# A nanobody against dynein light chain, substitution by substitution

The target is a dynein light chain from Digenea.

Target sequence: MLQESNQKEYLQSDMNGQMRRTVLELCGEAFRLFRVEKDIASYVREGMRTQYPGIWHCIVGEKFGSAVSYESNTFINFYFDRYGILLFKAG

Starting nanobody: QVQLVESGGGLVQAGGSLRLSCAASGSISSFAKVGWYRQAPGKQREVVATSITGMLIGYADSVKGRFTISRDNDKNTVDLQMNNLKPEDTADYYCRAARGPGAYSGNNYWGQGTQVTVSS

Predicted starting complex, target first:
Amino acid sequence: MLQESNQKEYLQSDMNGQMRRTVLELCGEAFRLFRVEKDIASYVREGMRTQYPGIWHCIVGEKFGSAVSYESNTFINFYFDRYGILLFKAG
Amino acid sequence: QVQLVESGGGLVQAGGSLRLSCAASGSISSFAKVGWYRQAPGKQREVVATSITGMLIGYADSVKGRFTISRDNDKNTVDLQMNNLKPEDTADYYCRAARGPGAYSGNNYWGQGTQVTVSS
């Protein structure tokens, strides 16, 4: 299932509550430890991989459109401060 | 379950150094993610340093250049070398580790903490 990004007060996700809490924790850590979007995305992606098996992808940026296919129950797209974050498992 | 035990905390003068160690009951090489966190009195726990296999090591701005996280496979520890300590570094320090892919809720472990006090 593909979901389009929405830049205002946006959360689109089919993750369960525990997985979403993990994502938010990883994002909080990433923004404290790194400043470059690529490093933030890498941290979140690798952090998810340590807790949930599979091939994960993460995009971080202030403004982007996206269209992706993903495994059920592994998708989240939301804003963390002014940054859009797209994270999902596909592989 | 895995147990993590921190050691090396204590009282130190400003400008001094301490080395914290986190011993794991299992092989440290099985943990893809390791990190050190701290909690000062009256504050929330905050990340200090993390190391994820195959990724850049990250440090909080307040400790960059002074603290170094490392893995010691021979001693089976995750260490935090803390140099040029400041009174602001006073806190309980906690080790955290996650195993690699394969298990979900059982892969993320915390130690009990070790106290660091930096006097001026």

Residues are numbered sequentially along each chain, not by an antibody scheme. All structures and binding outcomes here are computed predictions, not experimental measurements.

The nanobody starts against a largely helical surface. Its Lys33 and Arg96 form salt bridges with target Glu29, and Arg96 also reaches target Glu25. In the framework, Tyr37 hydrogen-bonds to target Glu29, Val47 rests against target Leu33 and its neighbours, and Glu46 and Asp61 pair with target Arg32 and Arg35, respectively. Binder Thr50 and Ile52, in CDR2, cover target Leu33, Tyr43 and Glu46. Binder Ala32 meets target Thr50, while Pro101 in CDR3 lies against target Arg49 and Pro53.

Substitutions always refer to the binder, and each round is compared with the current lead, initially this design.

## Round 1: T53S/N107T

T53S/N107T is expected to help, and becomes the current lead. Ser53 in CDR2 grazes target Arg49, while Thr107 in CDR3 gives up the asparagine's faint contacts with target Thr50 and Gln51. The benefit may be indirect: binder Ser105 and Gly106 now hydrogen-bond to the backbone of target Thr50, and Ser105 leans on target Pro53.

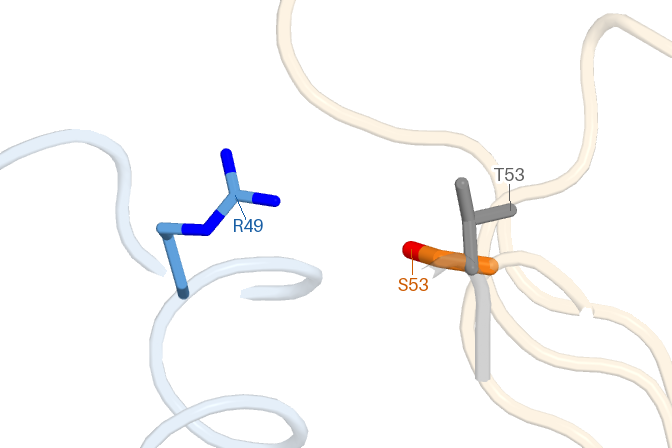
T53S beside target Arg49, with the old side chain gray, the new one orange and target residues blue. Only one of the repeated predictions is pictured each time, with dashes for its possible hydrogen bonds; the text goes by what most predictions agree on, which may be fewer bonds.

## Round 2: G58A/Y59I/S105D

G58A/Y59I/S105D is expected to hurt badly and is dropped. The variant has no reliable placement on the target. In the lead, Gly58 and Tyr59 of CDR2 skim the region around target Leu33, where a new methyl group or branched side chain might fit poorly. Aspartate may also be a poor partner for the backbone that Ser105 bonds to.

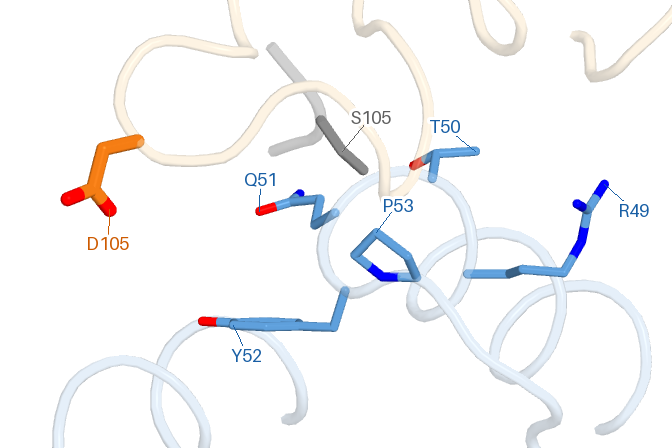
S105D overlaid on the earlier pose, near target Thr50 and Pro53.

## Round 3: L56I/R96H/G106P

L56I/R96H/G106P is expected to make little difference, so the lead stands. His96 loses the salt bridges to target Glu25 and Glu29. Pro106, lacking an amide hydrogen, loses the backbone bond to target Thr50, and Ser105 detaches too. Ile56 keeps leucine's contacts with target Phe34, Ser42 and Tyr43 and adds Glu46, but the contacts do not fully explain why the losses cost so little.

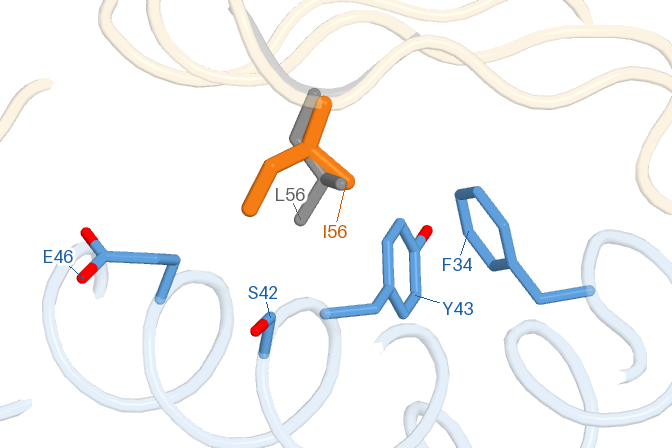
L56I among target Phe34, Ser42, Tyr43 and Glu46.

## Round 4: K33V/Y59R/N108Q

A large setback is expected from K33V/Y59R/N108Q, which is discarded. No dependable complex emerges. Valine cannot replace Lys33's salt bridge to target Glu29, and Arg59 could bring positive charge near target Arg32. Asn108 only brushes target Gln51 in the lead.

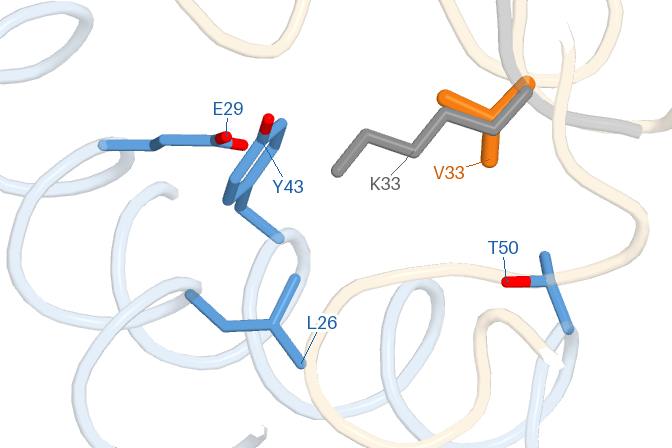
K33V overlaid on the earlier pose, near target Glu29 and Tyr43.

## Round 5: R96G/G100T/G106D

R96G/G100T/G106D is expected to hurt severely and is set aside. The binding geometry becomes uncertain. Gly96 removes the charge facing target Glu25 and Glu29, though round 3 absorbed a similar loss. Replacing both CDR3 glycines beside target Thr50 may also restrict the loop's shape.

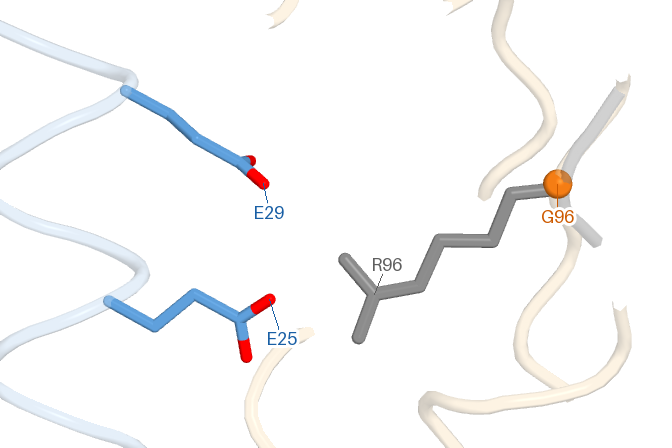
R96G overlaid on the earlier pose, facing target Glu25 and Glu29.

## Round 6: R96S/G100A/G106F

With R96S/G100A/G106F, binding is expected to suffer greatly, and the lead is retained. The model finds no convincing fit. Serine is too short and uncharged to replace Arg96 at the target's glutamates, and phenylalanine adds bulk where Gly106 approaches target Thr50. Their shares, and that of Ala100, cannot be separated.

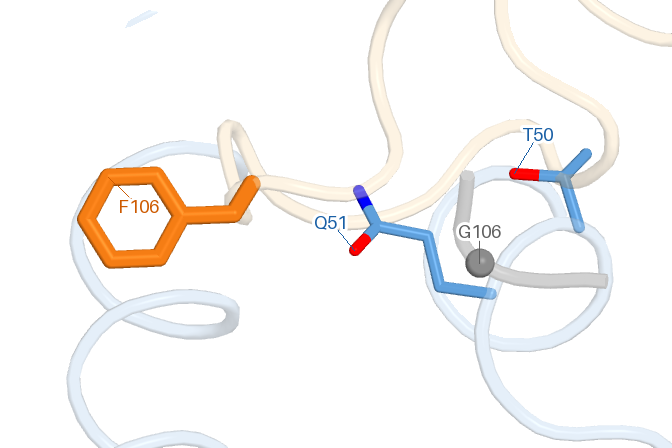
G106F overlaid on the earlier pose, beside target Thr50 and Gln51.

## Round 7: G58S/R99Q/G106R

G58S/R99Q/G106R is expected to do serious harm and goes no further. Its position on the target is unresolved. Gly58 lies lightly against target Leu33 and Phe34, a greasy setting for a hydroxyl group. Arg99 and Gly106 both adjoin target Thr50, and moving the charge between them may disturb CDR3.

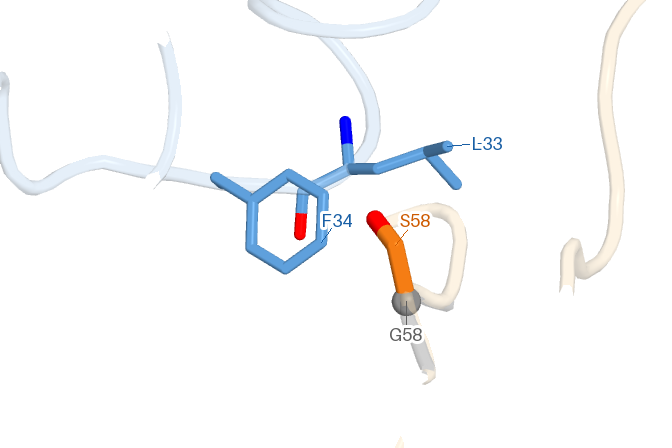
G58S overlaid on the earlier pose, beside target Leu33 and Phe34.

## Round 8: G58A/S105F/N108S

G58A/S105F/N108S is expected to hurt considerably and is not kept. No trustworthy arrangement is found. Phenylalanine lacks the hydroxyl that Ser105 offers the backbone of target Thr50, and Ser108 shortens a marginal contact residue. G58A recurs from round 2, which casts suspicion on it without isolating it.

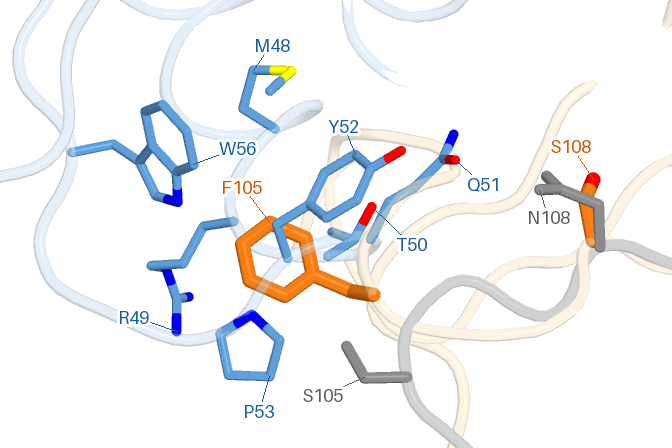
S105F/N108S overlaid on the earlier pose, near target Thr50, Gln51 and Pro53.

## Round 9: K33S/G106W

For K33S/G106W, the expectation is a steep loss, and the lead stays. The nanobody cannot be docked with confidence. Ser33 gives up the charge paired with target Glu29, while tryptophan may crowd the backbone contact between Gly106 and target Thr50. Either could suffice.

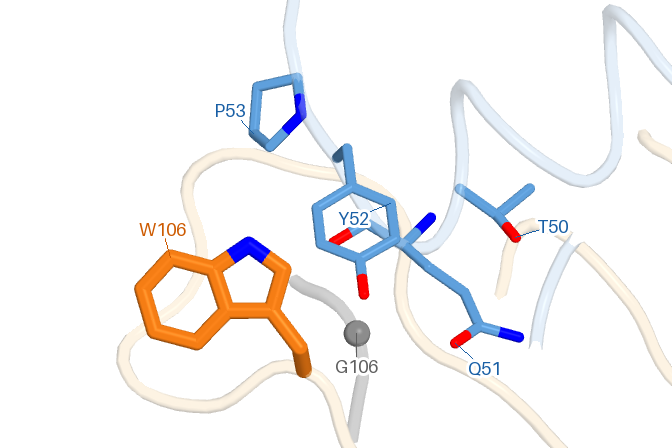
G106W overlaid on the earlier pose, near target Thr50 to Pro53.

## Round 10: L56V/R99Q

L56V/R99Q is expected to hurt sharply and is abandoned. The model settles on no clear binding mode. Valine may be too short to fill Leu56's place against target Phe34, Ser42 and Tyr43. Arg99 hardly meets the target, so any harm from replacing it may act through loop shape or overall charge.

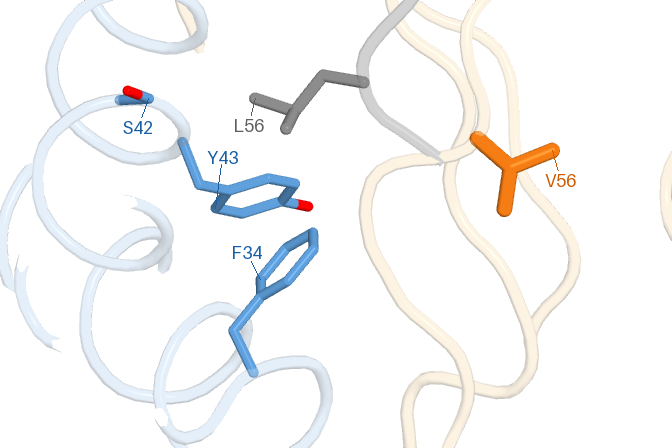
L56V overlaid on the earlier pose, among target Phe34, Ser42 and Tyr43.

## Round 11: G58W/R96N/S105Q

Heavy damage is expected from G58W/R96N/S105Q, leaving the lead unchanged. No credible complex results. Trp58 puts a large ring system beside target Leu33 and Phe34, Asn96 cannot form arginine's salt bridges, and Gln105 may overreach serine's hydrogen bond to target Thr50.

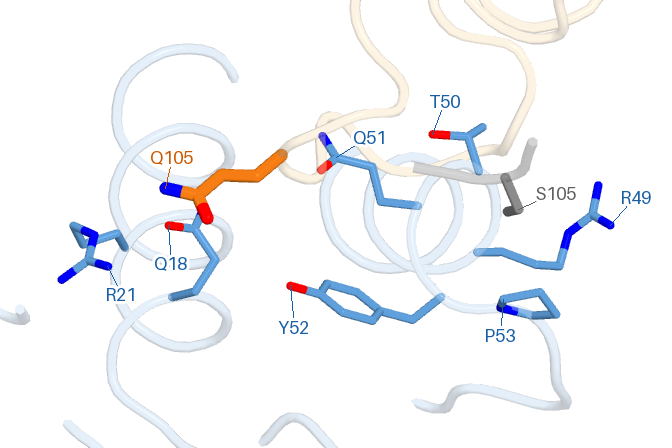
S105Q overlaid on the earlier pose, near target Arg49, Thr50 and Pro53.

## Round 12: M55G/G100R/S105V

M55G/G100R/S105V is expected to help, and this variant takes over as the current lead. Arg100 lies against target Arg49 despite their like charges, as arginines can when they stack. Position 55 stays out of contact, and both Val105 and Gly106 lose their bonds to target Thr50. Meanwhile, binder Lys33 and Thr50 close on target Tyr43, the latter also reaching Phe34. This closer packing may outweigh the lost bonds.

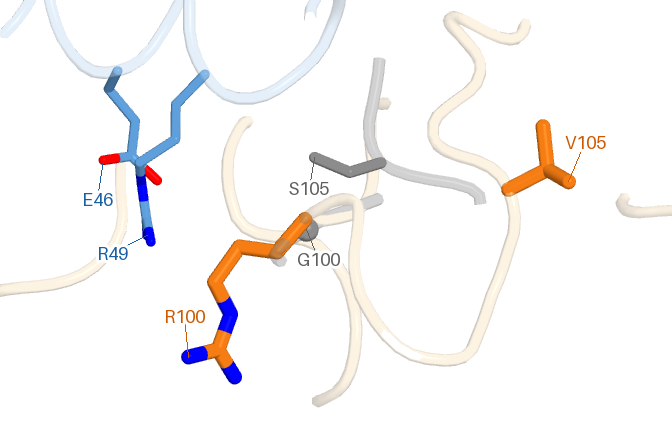
S105V/G100R near target Glu46 and Arg49, with the old binder overlaid on the new pose.

## Round 13: A98I/T107V

A98I/T107V is expected neither to help nor to hurt appreciably, and is not adopted. Ile98 extends alanine's contact with target Thr50 to Gln51, while Val107 stays clear. Binder Ala32 and Ile52 gain contact with target Thr50, and Val105 with Tyr52, but the recent gains at target Tyr43 and Phe34 vanish. The exchange appears roughly even.

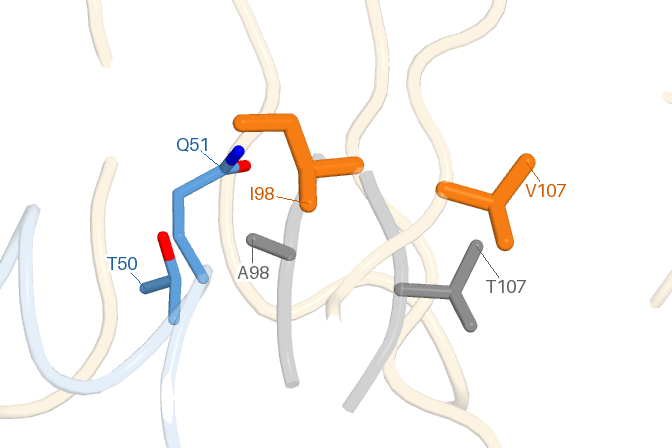
A98I/T107V beside target Thr50 and Gln51.

## Round 14: R99K/P101L/T107V

R99K/P101L/T107V is expected to hurt markedly and is dropped. Pro101 lies along target Arg49, Thr50, Tyr52 and Pro53, whereas Leu101 moves to Tyr43, Glu46 and Gly47, with a backbone hydrogen bond to Gln51. Lys99 and Val107 make no lasting contact. The nanobody shifts, and its Tyr37 and Val47 lose their packing against target Glu29, a plausible source of the damage.

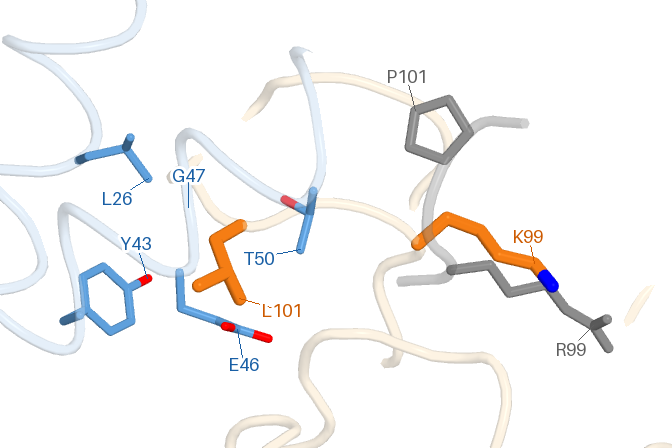
P101L/R99K near target Tyr43, Glu46 and Thr50, with the old binder overlaid on the new pose.

## Round 15: G58Y/Y59E/N108D

The expected effect of G58Y/Y59E/N108D is strongly harmful, so the lead holds. The complex is too uncertain to interpret. Tyr58 may crowd target Leu33 and Phe34, Glu59 trades an aromatic ring for a charge near Leu33, and Asp108 adds another charge by target Gln51.

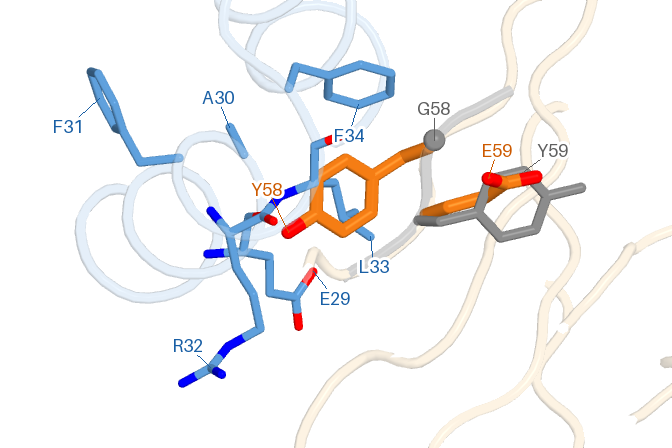
G58Y/Y59E overlaid on the earlier pose, near target Arg32, Leu33 and Phe34.

## Round 16: A98Q/P101Y/G106Q

A98Q/P101Y/G106Q is expected to help and is carried forward as the current lead. Tyr101 lies against target Gln51 and Pro53 and makes a backbone-to-backbone hydrogen bond with Thr50. Unlike proline, it has an amide hydrogen to donate. Gln98 reaches target Thr50 and Gln51, while Gln106 loses glycine's slight contact. These gains seem to outweigh some lost packing at target Tyr43 and Phe34.

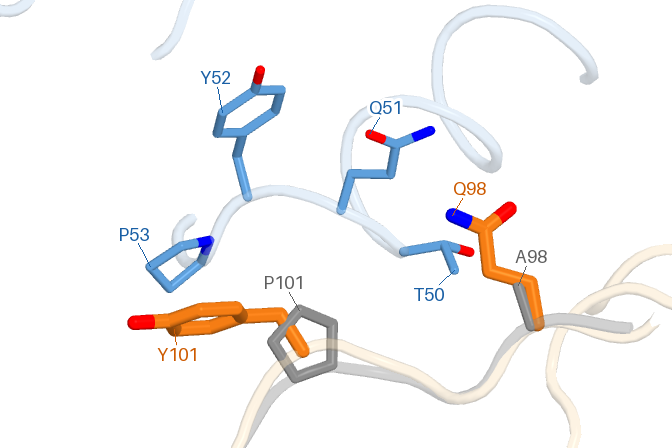
P101Y/A98Q near target Thr50, Gln51 and Pro53, with the old binder overlaid on the new pose.

## Round 17: R99D/Y101P/T107I

R99D/Y101P/T107I is expected to hurt substantially and is discarded. None of the new residues holds the target. Tyr101's backbone bond and packing disappear, and Gln98 leaves target Thr50. Binder Arg100, Tyr104 and Gln106 find new contacts, apparently too little to compensate. Proline served at 101 in earlier leads, so the charge reversal at 99 may share the blame.

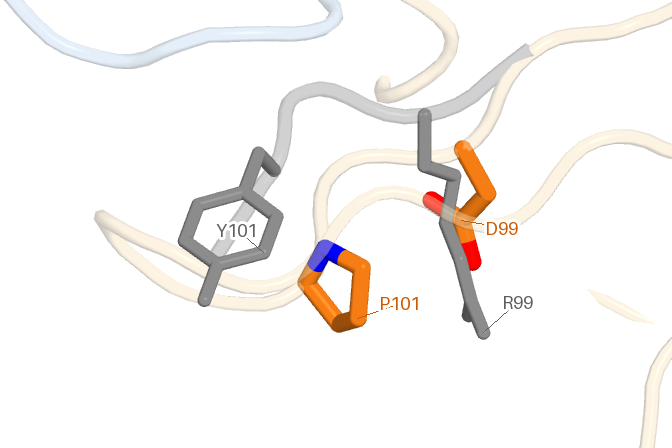
Y101P/R99D with the old binder overlaid on the new pose and no target residue near enough to draw.

## Round 18: S53L/I57L/R96M

S53L/I57L/R96M is expected to hurt a great deal and is not kept. Leu53 loses the hydrogen bond that Ser53 makes to target Glu46 in the lead, and Met96 loses the salt bridges to Glu25 and Glu29. Leu57 grazes target Phe34 as isoleucine does, but binder Leu56 slips off target Tyr43. New contacts from binder Lys33 and Gln98 apparently cannot offset the lost polar pairings.

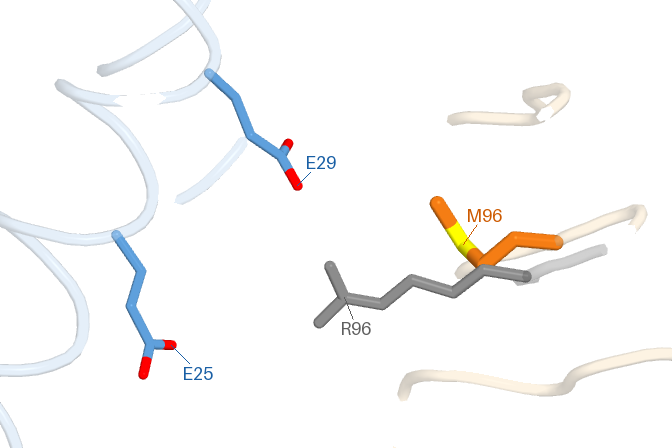
R96M facing target Glu25 and Glu29.

## What the target wants

The best design is that of round 16, carrying T53S/M55G/A98Q/G100R/P101Y/S105V/G106Q/N107T. It is predicted to bind far better than the start, with moderate confidence in the modelled interface.

Final nanobody: QVQLVESGGGLVQAGGSLRLSCAASGSISSFAKVGWYRQAPGKQREVVATSISGGLIGYADSVKGRFTISRDNDKNTVDLQMNNLKPEDTADYYCRAQRRYGAYVQTNYWGQGTQVTVSS

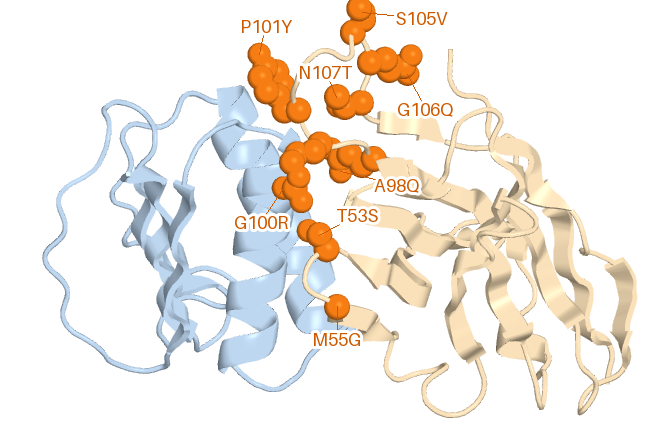
The final complex, with the target pale blue, the binder pale orange and side chains changed from the start as orange spheres.

Because substitutions always come in groups, preferences at single positions remain inferences. The predictions favor positive side chains at binder positions 33 and 96, facing target Glu29 and Glu25, although one His96 variant holds level. The framework's Tyr37, Val47, Glu46 and Asp61, never varied, complement the target from Glu29 to Arg35.

In CDR2, the predictions favor binder Thr50, Ile52 and a leucine-sized hydrophobe at 56 over target Leu33, Phe34 and Tyr43, with a small hydroxyl side chain at 53 for target Glu46. In CDR3, they favor Gln98 and an aromatic residue at 101 along target Thr50, Gln51 and Pro53, with a backbone hydrogen bond to Thr50. Arg100 is tolerated beside target Arg49.

The predictions disfavor replacing binder Lys33, Gly58, Tyr59, Arg99 or Asn108, since every variant that does so fares much worse, even though all but Lys33 touch the target only lightly. The same caution applies to aromatic or charged side chains at 105 and 106.